# Editing a nanobody against a DUF1905 protein

The target is a DUF1905 domain-containing protein from Pseudomonadota, possibly just one domain of it.

Target sequence: MRASIASSGTQSVYRFRAKLWRWSAGKTAWYFITLPAKVSREVRLVDAGPRRTGFGSLRVEVTLGSSTWQTSIFPSAPLKAYLLPVKAQVRKKEGLLEGRQMNVQLVVRRGG

Starting nanobody: EVQLVESGGGLVQAGGSLRLSCVASGISISWAFAAWYRQPPGNERDWVATILDDDTKYADSVKGRFTVSRDNAKNTLYLQMNSLEPEDTATYYCWDMTGNIWGQGTLVTVSS

This is the structural model for those sequences.
């Protein structure tokens, strides 16, 4: 019996430009990218289901420059968009600075 | 509508411990990006701790004594407070950053 490759759904690939921004508390900070409104709406539809409620996160694969990693994106009600956190390891490796435009690729799988 | 409800506050002797809880009502949330703040009597609200995914950060005044955590099965965010000091006396608030939702607060009084 040969191993089979099963496809349980489709992936959606999004490519966009976005800026890094900083959220600060005390002496610490967290860095985010806000997904553009159009991309956020499309991602919401991919993640949508009749029984989803509240503020959920969604697992994604992200590519920035030479870095590819898996993380979660989070809806933001005030911004009507998803937020992508960018950890210090990635920021240092890619030389990312606040306010700088970056090319971002996201991969989202449907059907969860 | 989503509400956050803090509990676990009360009167405790210096050196003691308390665990605060924050529960989202009405819907389930992931607590993927959340924070604790406190407001001492007659003072401004101060940041205490933040959790983002698996990463946590603390104000210098509470490092080593306070721990933020969550239990998604119980839809609950926690703040474990150890080695309490009178200066920790405050109303403590939880905040879900993705929905920009605050709780009503729970009072912690640390007696000398």
């Amino acid at each position: 019996m040969r191993a089979s490759i099963a496809s349980s759904g489709t992936q959606s690939v999004y490519r966009f430009r976005a800026k890094l921004w900083r959220w600060s508390a005390g002496k610490t900070a967290w860095y985010f990218i806000t997904l553009p409104a159009k991309v956020s709406r499309e991602v919401r539809l991919v993640d949508a289901g009749p029984r989803r409620t509240g503020f959920g996160s969604l697992r994604v694969e992200v590519t920035l420059g030479s870095s590819t990693w898996q993380t979660s994106i989070f809806p933001s009600a005030p911004l009507k968009a998803y937020l992508l956190p960018v950890k210090a390891q990635v920021r240092k490796k890619e030389g990312l600075l606040e306010g700088r435009q970056m090319n971002v690729q996201l991969v989202v799988r449907r059907g969860g | 509508e989503v509400q956050l409800v803090e509990s676990g506050g009360g009167l405790v002797q210096a050196g003691g411990s308390l665990r605060l809880s924050c529960v989202a009502s009405g819907i389930s949330i992931s607590w993927a990006f959340a924070a604790w703040y406190r407001q001492p009597p007659g003072n401004e609200r101060d940041w205490v701790a933040t959790i983002l995914d698996d990463d946590t950060k603390y104000a210098d005044s509470v490092k080593g004594r306070f721990t933020v955590s969550r239990d998604n099965a119980k839809n609950t965010l926690y703040l474990q407070m150890n080695s309490l000091e009178p200066e920790d006396t405050a109303t403590y608030y939880c905040w879900d950053m993705t929905g920009n939702i605050w709780g009503q607060g729970t009072l912690v009084t640390v007696s000398s």

The site spans strands bearing the target's aromatic Trp23, Trp30, Phe32 and Phe74, a loop around Phe55, and a helical turn at Ala77 and Pro78. Numbering is sequential along each chain, not by an antibody scheme.

All structures and outcomes here are computational predictions, not experimental measurements. Each variant edits the binder and is compared with the best design so far, initially the starting nanobody. Edits carry forward only where stated.

## Threonine 56 to leucine, threonine 98 to alanine

Q: In CDR2, Thr56 grazes target Trp30. In CDR3, Thr98 packs against target Phe74 and Pro75, with a backbone hydrogen bond to Ala77. What follows when both change?

A: Predicted affinity decreases. Ala98 keeps the backbone bond but loses the packing, probably being too short, and Leu56 finds no steady partner. Binder Phe33 and Lys57 also lose contacts.

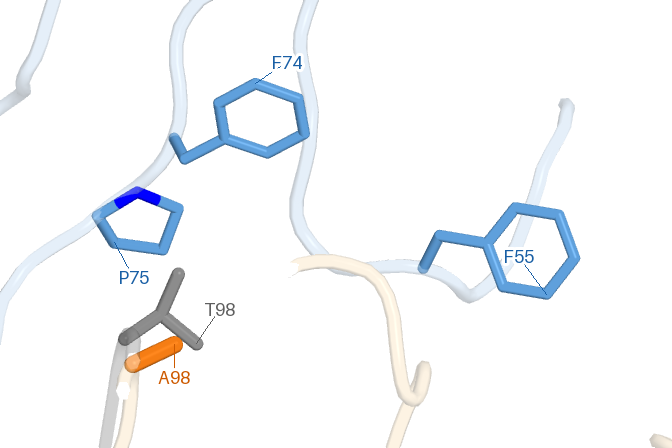
Threonine 98 to alanine near target Phe55, Phe74 and Pro75, with old side chains gray, new ones orange and target residues blue. The close-ups each come from a single predicted structure, whose polar contacts are dashed; the text counts only contacts that most of the models share.

## Isoleucine 29 to leucine, aspartate 55 to tyrosine

Q: Ile29 in CDR1 brushes target Phe55, and Asp55 in CDR2 rests against target Trp30. How does this variant fare?

A: It is predicted to bind far more weakly, with no reliable placement on the target. Tyrosine may be too bulky beside that tryptophan, though the edits are not separated here.

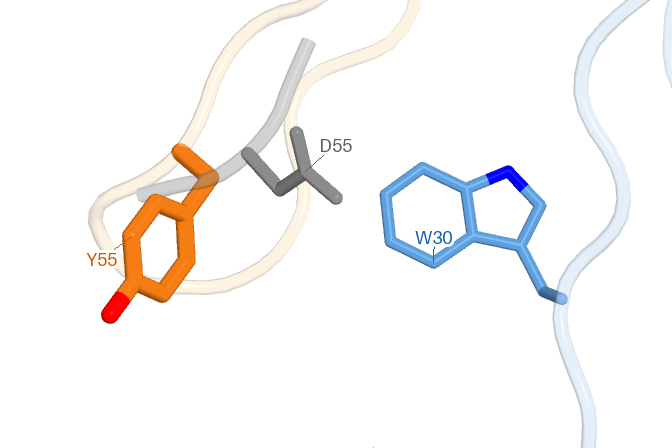
Aspartate 55 to tyrosine beside target Trp30.

## Isoleucine 29 to leucine, lysine 57 to arginine

Q: Ile29 brushes target Phe55, while Lys57 in CDR2 lies against target Thr28 and Trp30 and hydrogen-bonds to the Ala29 backbone. What do these conservative edits do?

A: Predicted affinity barely changes. Arg57 keeps lysine's contacts and adds a hydrogen bond to target Thr28, but binder Thr98 leaves target Phe74. Leu29 still only brushes the target and seems tolerated, implicating Tyr55 in the previous variant.

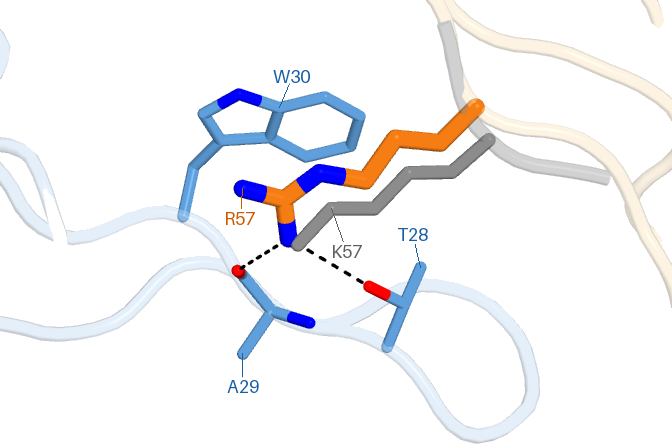
Lysine 57 to arginine with target Thr28, Ala29 and Trp30.

## Methionine 97 to phenylalanine, threonine 98 to glutamine

Q: In CDR3, Met97 has no steady partner, while Thr98 touches target Phe74, Pro75 and Ala77. What do larger side chains do?

A: The variant is predicted to bind more tightly and becomes the best design so far. Phe97 packs against target Leu83. Gln98 keeps threonine's contacts, reaches target Phe55, and hydrogen-bonds to the Gly56 and Pro75 backbones. Binder Ser28 and Ser30 also gain backbone bonds to target Phe55. Glutamine's amide may help steady that loop, although the credit is shared.

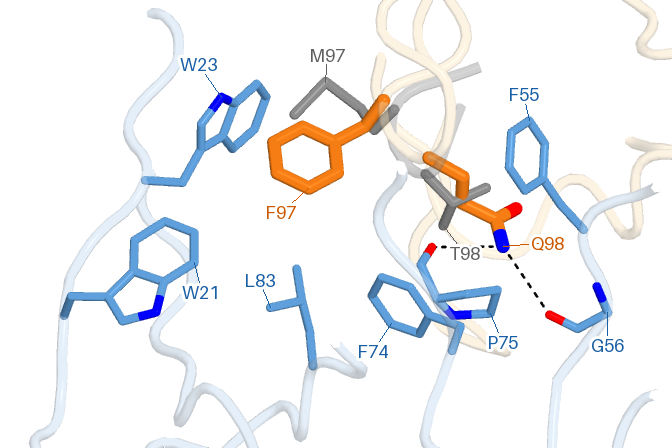
Methionine 97 to phenylalanine and threonine 98 to glutamine near target Phe55, Gly56, Phe74, Pro75 and Leu83.

## Aspartate 96 to phenylalanine, glycine 99 to asparagine

Q: Both CDR3 residues skim target Phe55, and Gly99 also skims Ala77 and Pro78. What happens with more bulk here?

A: Predicted affinity decreases. Phe96 makes no lasting contact, and Asn99 only grazes target Ala77. Binder Trp31 gains packing, but CDR1 loses several contacts with the target's Phe55 loop, suggesting an unfavorable shift.

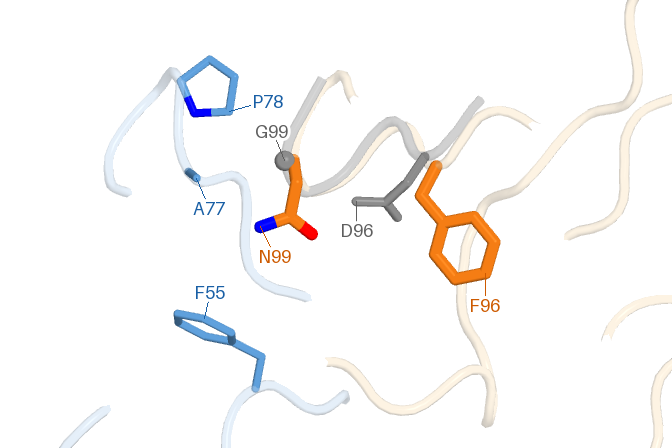
Aspartate 96 to phenylalanine and glycine 99 to asparagine near target Phe55, Ala77 and Pro78.

## Isoleucine 27 to phenylalanine, aspartate 53 to glutamate

Q: Ile27 in CDR1 packs against target Gly54 and Phe55, and Asp53 in CDR2 forms a salt bridge with target Arg59. Does replacing them matter?

A: Predicted affinity stays about level. Phe27 merely grazes target Thr53, and Glu53 trades the salt bridge for light contact with target Ser72 and Phe74. Neither original interaction appears essential.

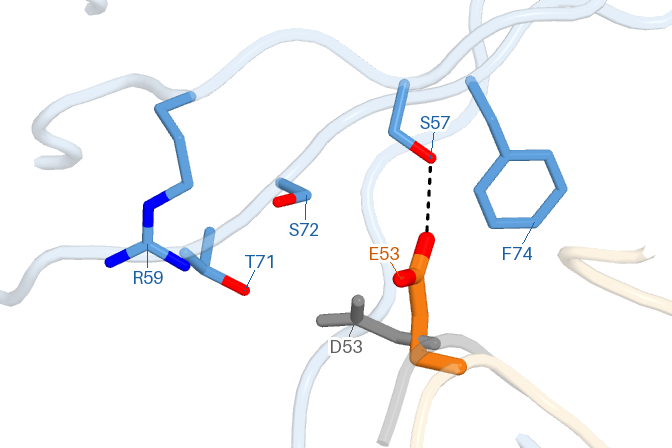
Aspartate 53 to glutamate near target Arg59, Ser72 and Phe74.

## Lysine 57 to leucine, glutamine 98 to tyrosine

Q: Lys57 packs against target Thr28 and Trp30 and bonds to the Ala29 backbone; Gln98 bonds to the target's Gly56 and Pro75 backbones. What is the result?

A: Predicted affinity falls sharply, and no dependable complex emerges. Leucine's side chain cannot hydrogen-bond, and tyrosine's ring is unlikely to mimic glutamine's amide, so either edit could be responsible.

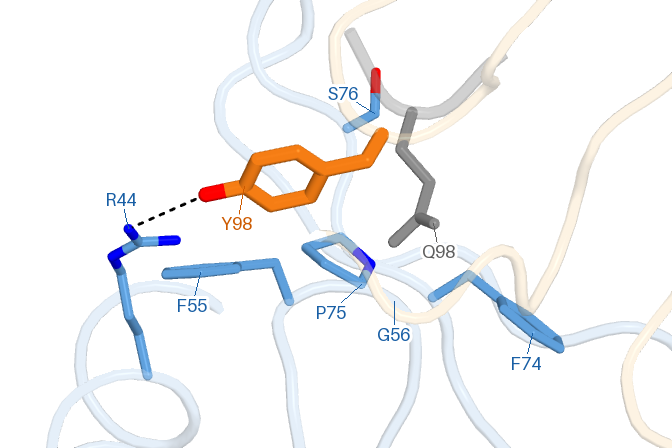
Glutamine 98 to tyrosine near target Phe55, Gly56, Phe74 and Pro75.

## Serine 30 to lysine, phenylalanine 33 to valine

Q: In CDR1, Ser30 hydrogen-bonds to target Phe55 and touches Gly56, while Phe33 nestles against target Trp23, Phe32 and Phe74. How do the replacements fare?

A: The variant is predicted to bind much more weakly, and its placement is uncertain. Valine probably underfills the aromatic cluster, while lysine may crowd the target loop.

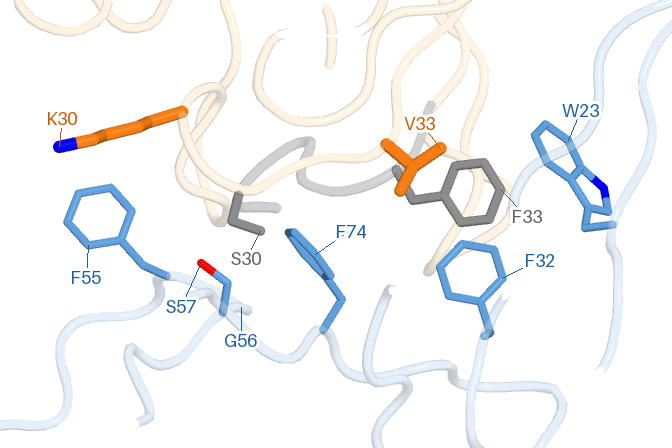
Serine 30 to lysine and phenylalanine 33 to valine near target Trp23, Phe32, Phe55 and Phe74.

## Phenylalanine 33 to alanine, glycine 99 to alanine

Q: Phe33 meets target Trp23, Phe32 and Phe74, whereas Gly99 only skims target Phe55, Ala77 and Pro78. What does alanine do at both?

A: Predicted affinity drops steeply, with no trustworthy arrangement. Both variants lacking the Phe33 ring fare badly, suggesting it anchors the interface, though each carries another edit.

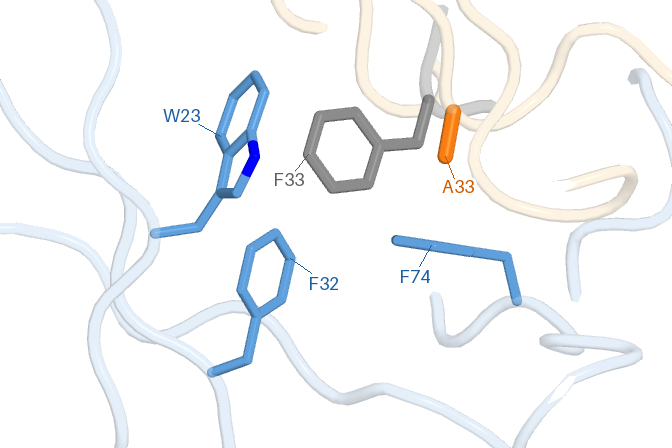
Phenylalanine 33 to alanine beside target Trp23, Phe32 and Phe74.

## Leucine 52 to histidine, glutamine 98 to leucine

Q: Leu52 in CDR2 packs against target Trp30, Phe32 and Phe74, and Gln98 bonds to the target's Gly56 and Pro75 backbones. What if polar and nonpolar character trade places?

A: A large decrease in predicted affinity follows, and the binder finds no convincing position. Histidine may be too polar for that aromatic patch, and leucine cannot supply glutamine's side-chain hydrogen bonds.

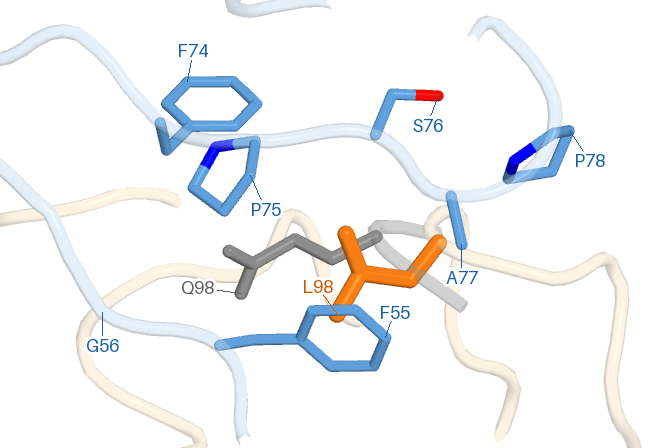
Glutamine 98 to leucine, laid onto the earlier design's pose, near target Phe55, Gly56, Phe74 and Pro75.

## Isoleucine 27 to proline, glycine 99 to serine

Q: Ile27 lies against target Gly54 and Phe55, and Gly99 skims target Phe55, Ala77 and Pro78. How does the interface respond?

A: The variant is predicted to bind more weakly. Pro27 loses steady contact, Ser99 only grazes target Ala77, and binder residues 28 to 30 lose bonds or packing to target Phe55. Proline may distort CDR1, although every replacement of Gly99 also accompanies a loss.

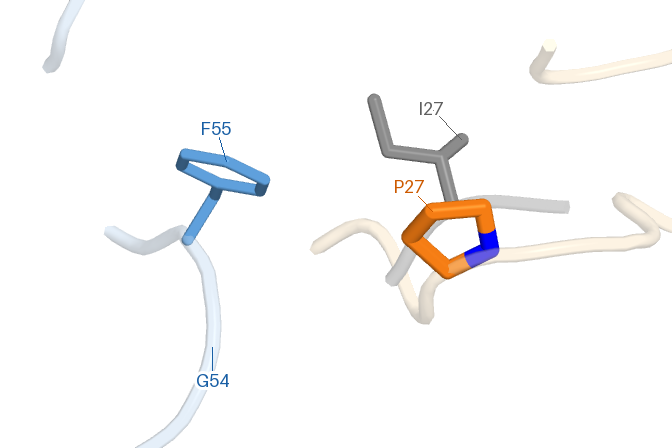
Isoleucine 27 to proline beside target Gly54 and Phe55.

## Phenylalanine 97 to methionine, glutamine 98 to methionine

Q: Phe97 packs against target Leu83, and Gln98 both packs and hydrogen-bonds around target Phe55 and Pro75. What do methionines do here?

A: Predicted affinity decreases. Met97 touches target Trp21, Trp23 and Leu83 only lightly. Met98 preserves the packing and the backbone bond to target Ala77 but lacks the amide's hydrogen bonds, and binder Ser30 loses contacts too. Glutamine's shape alone may not suffice, though losing the Phe97 ring could also explain the result.

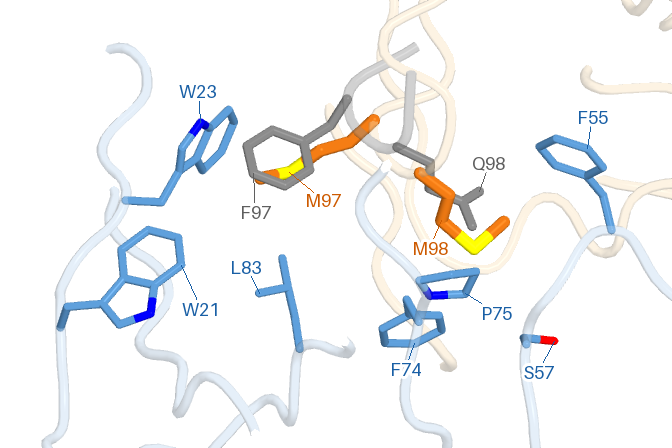
Phenylalanine 97 and glutamine 98 to methionine near target Trp23, Phe55, Phe74, Pro75 and Leu83.

## Leucine 52 to alanine, asparagine 100 to serine

Q: Leu52 contacts target Trp30, Phe32 and Phe74, while Asn100 in CDR3 rests on target Pro78. What happens when both shrink?

A: The variant is predicted to bind far more weakly, without a reliable docking position. Alanine probably leaves a gap among the aromatic rings; serine's share is unknown.

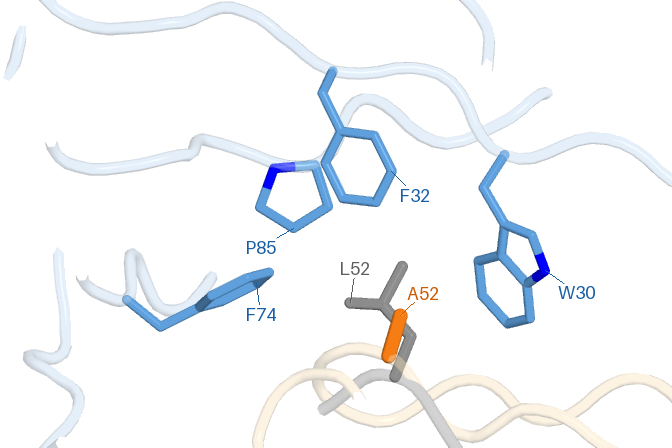
Leucine 52 to alanine near target Trp30, Phe32 and Phe74.

## Leucine 52 to tyrosine, aspartate 53 to glutamate

Q: Leu52 sits among the target's aromatic rings, and Asp53 pairs with target Arg59. What happens when both grow?

A: Predicted affinity decreases greatly, and the complex cannot be modelled with confidence. Since Glu53 appears tolerated in an earlier variant, tyrosine is the likelier cause. With histidine and alanine also faring badly, this spot seems to require leucine's size and nonpolar character.

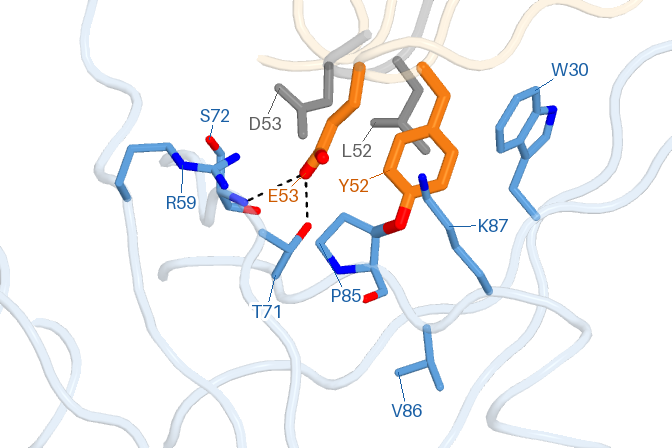
Leucine 52 to tyrosine and aspartate 53 to glutamate near target Trp30, Arg59 and Ser72.

## Aspartate 96 to glycine, phenylalanine 97 to aspartate

Q: Asp96 grazes target Phe55, and Phe97 packs against target Leu83. What comes of moving the negative charge along CDR3?

A: Much weaker binding is predicted, with no credible placement. A carboxylate probably suits the nonpolar surface at target Leu83 poorly, and glycine may loosen the binder's loop.

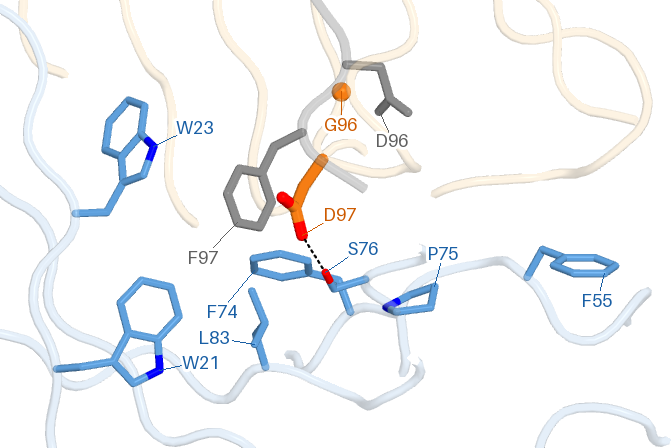
Aspartate 96 to glycine and phenylalanine 97 to aspartate near target Trp23, Phe55 and Leu83.

## Serine 28 to threonine, serine 30 to valine

Q: Both CDR1 serines make backbone hydrogen bonds with target Phe55; Ser30 also bonds to it through its hydroxyl and touches target Gly56. What does branching do?

A: Predicted affinity increases, making this the best design so far. The backbone bonds and packing persist while the hydroxyl bond disappears, so the contacts do not explain the gain. Threonine and valine favor extended backbones, which may ready CDR1 to pair with the target loop.

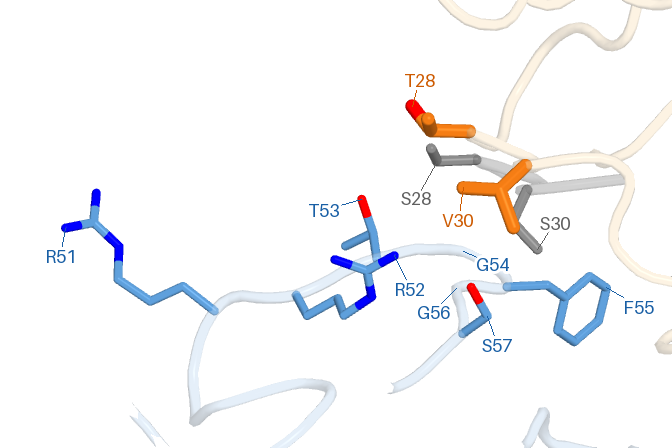
Serine 28 to threonine and serine 30 to valine along target Gly54, Phe55 and Gly56.

## Threonine 28 to serine, glutamine 98 to leucine

Q: Thr28 shares a backbone bond with target Phe55, and Gln98 links the target's Gly56 and Pro75 backbones. How does this variant compare?

A: It is predicted to bind far more weakly. Ser28 loses steady contact. Leu98 packs against target Phe74, Pro75 and Ser76 and keeps the Ala77 bond, but leaves the Phe55 loop. Because serine holds its bond in an earlier design, the missing amide is the likelier cause.

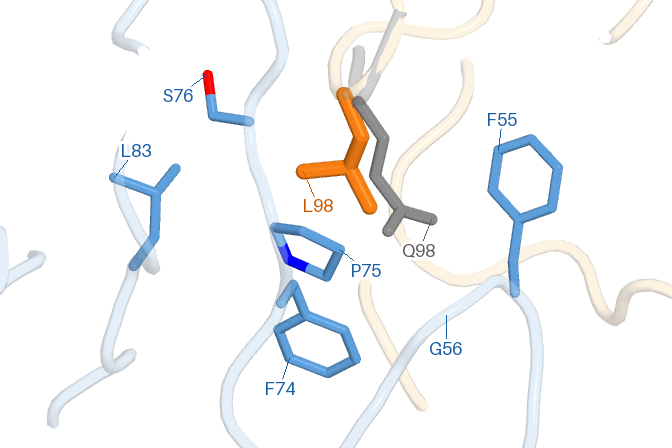
Glutamine 98 to leucine near target Phe55, Gly56, Phe74, Pro75 and Ser76.

## Isoleucine 29 to valine, aspartate 55 to alanine

Q: Ile29 now packs against target Phe55, and Asp55 against target Trp30. What does trimming both do?

A: Predicted affinity decreases. Val29 only brushes target Phe55, while Ala55 still packs against target Trp30. The loss could reflect looser packing or the missing carboxylate.

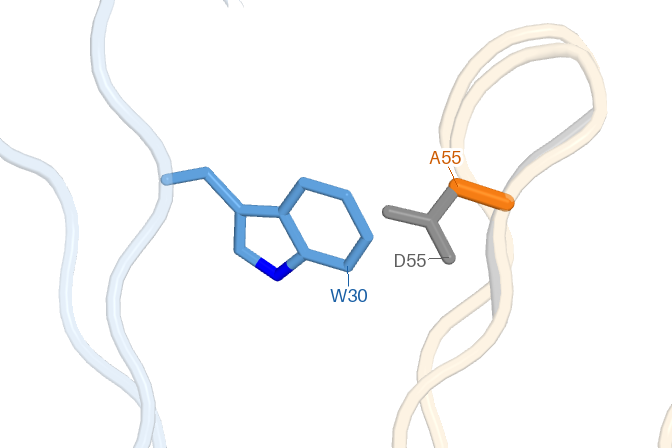
Aspartate 55 to alanine beside target Trp30.

## Isoleucine 29 to valine, tyrosine 58 to arginine

Q: Ile29 packs against target Phe55, while Tyr58 in CDR2 has no steady partner. What is the effect?

A: Predicted affinity is essentially unchanged. Val29 again makes only light contact, Arg58 makes no steady one, and binder Asp60 loses its salt bridge to target Lys27. Valine thus seems tolerable, pointing tentatively to Ala55 in the previous variant.

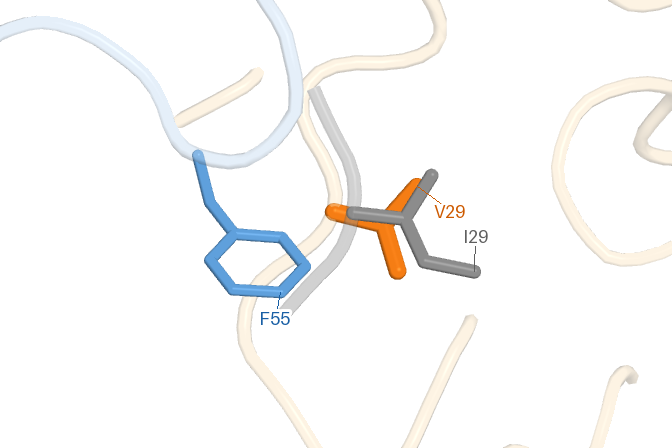
Isoleucine 29 to valine beside target Phe55.

## The final design

The best design overall carries serine 28 to threonine, serine 30 to valine, methionine 97 to phenylalanine and threonine 98 to glutamine. It is predicted to bind far more tightly than the start, with moderate confidence in the modelled interface.

Final sequence: EVQLVESGGGLVQAGGSLRLSCVASGITIVWAFAAWYRQPPGNERDWVATILDDDTKYADSVKGRFTVSRDNAKNTLYLQMNSLEPEDTATYYCWDFQGNIWGQGTLVTVSS

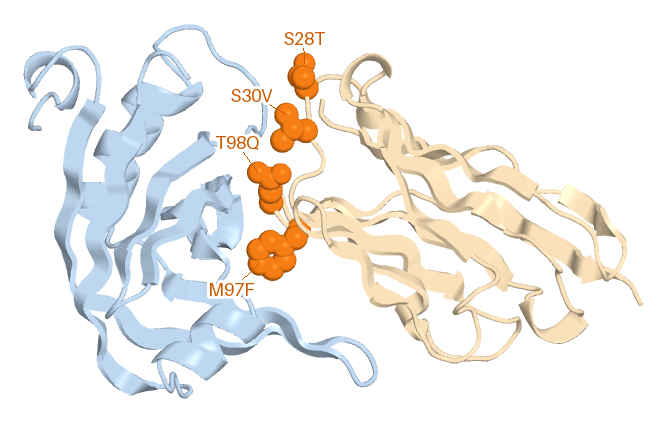
The whole final complex, with the target pale blue, the binder pale orange and side chains that differ from the start as orange spheres.

## What this target wants from a binder

The predictions favor nonpolar side chains fitted to the target's aromatic surface: binder Phe33 and Leu52 against target Trp23, Trp30, Phe32 and Phe74, and binder Phe97 against target Leu83. They favor glutamine at binder position 98, which combines packing with hydrogen bonds to the target backbone, and branched residues at 28 and 30, whose backbones pair with target Phe55. Binder position 57 suits a long hydrogen-bond donor such as lysine or arginine.

Although edits always come in pairs, the predictions argue against shrinking binder Phe33, replacing Leu52, Asp55 or Gly99, putting proline at 27 or a negative charge at 97, and removing the amide at 98. The salt bridges to target Lys27 and Arg59 appear less important than close packing and backbone hydrogen bonds.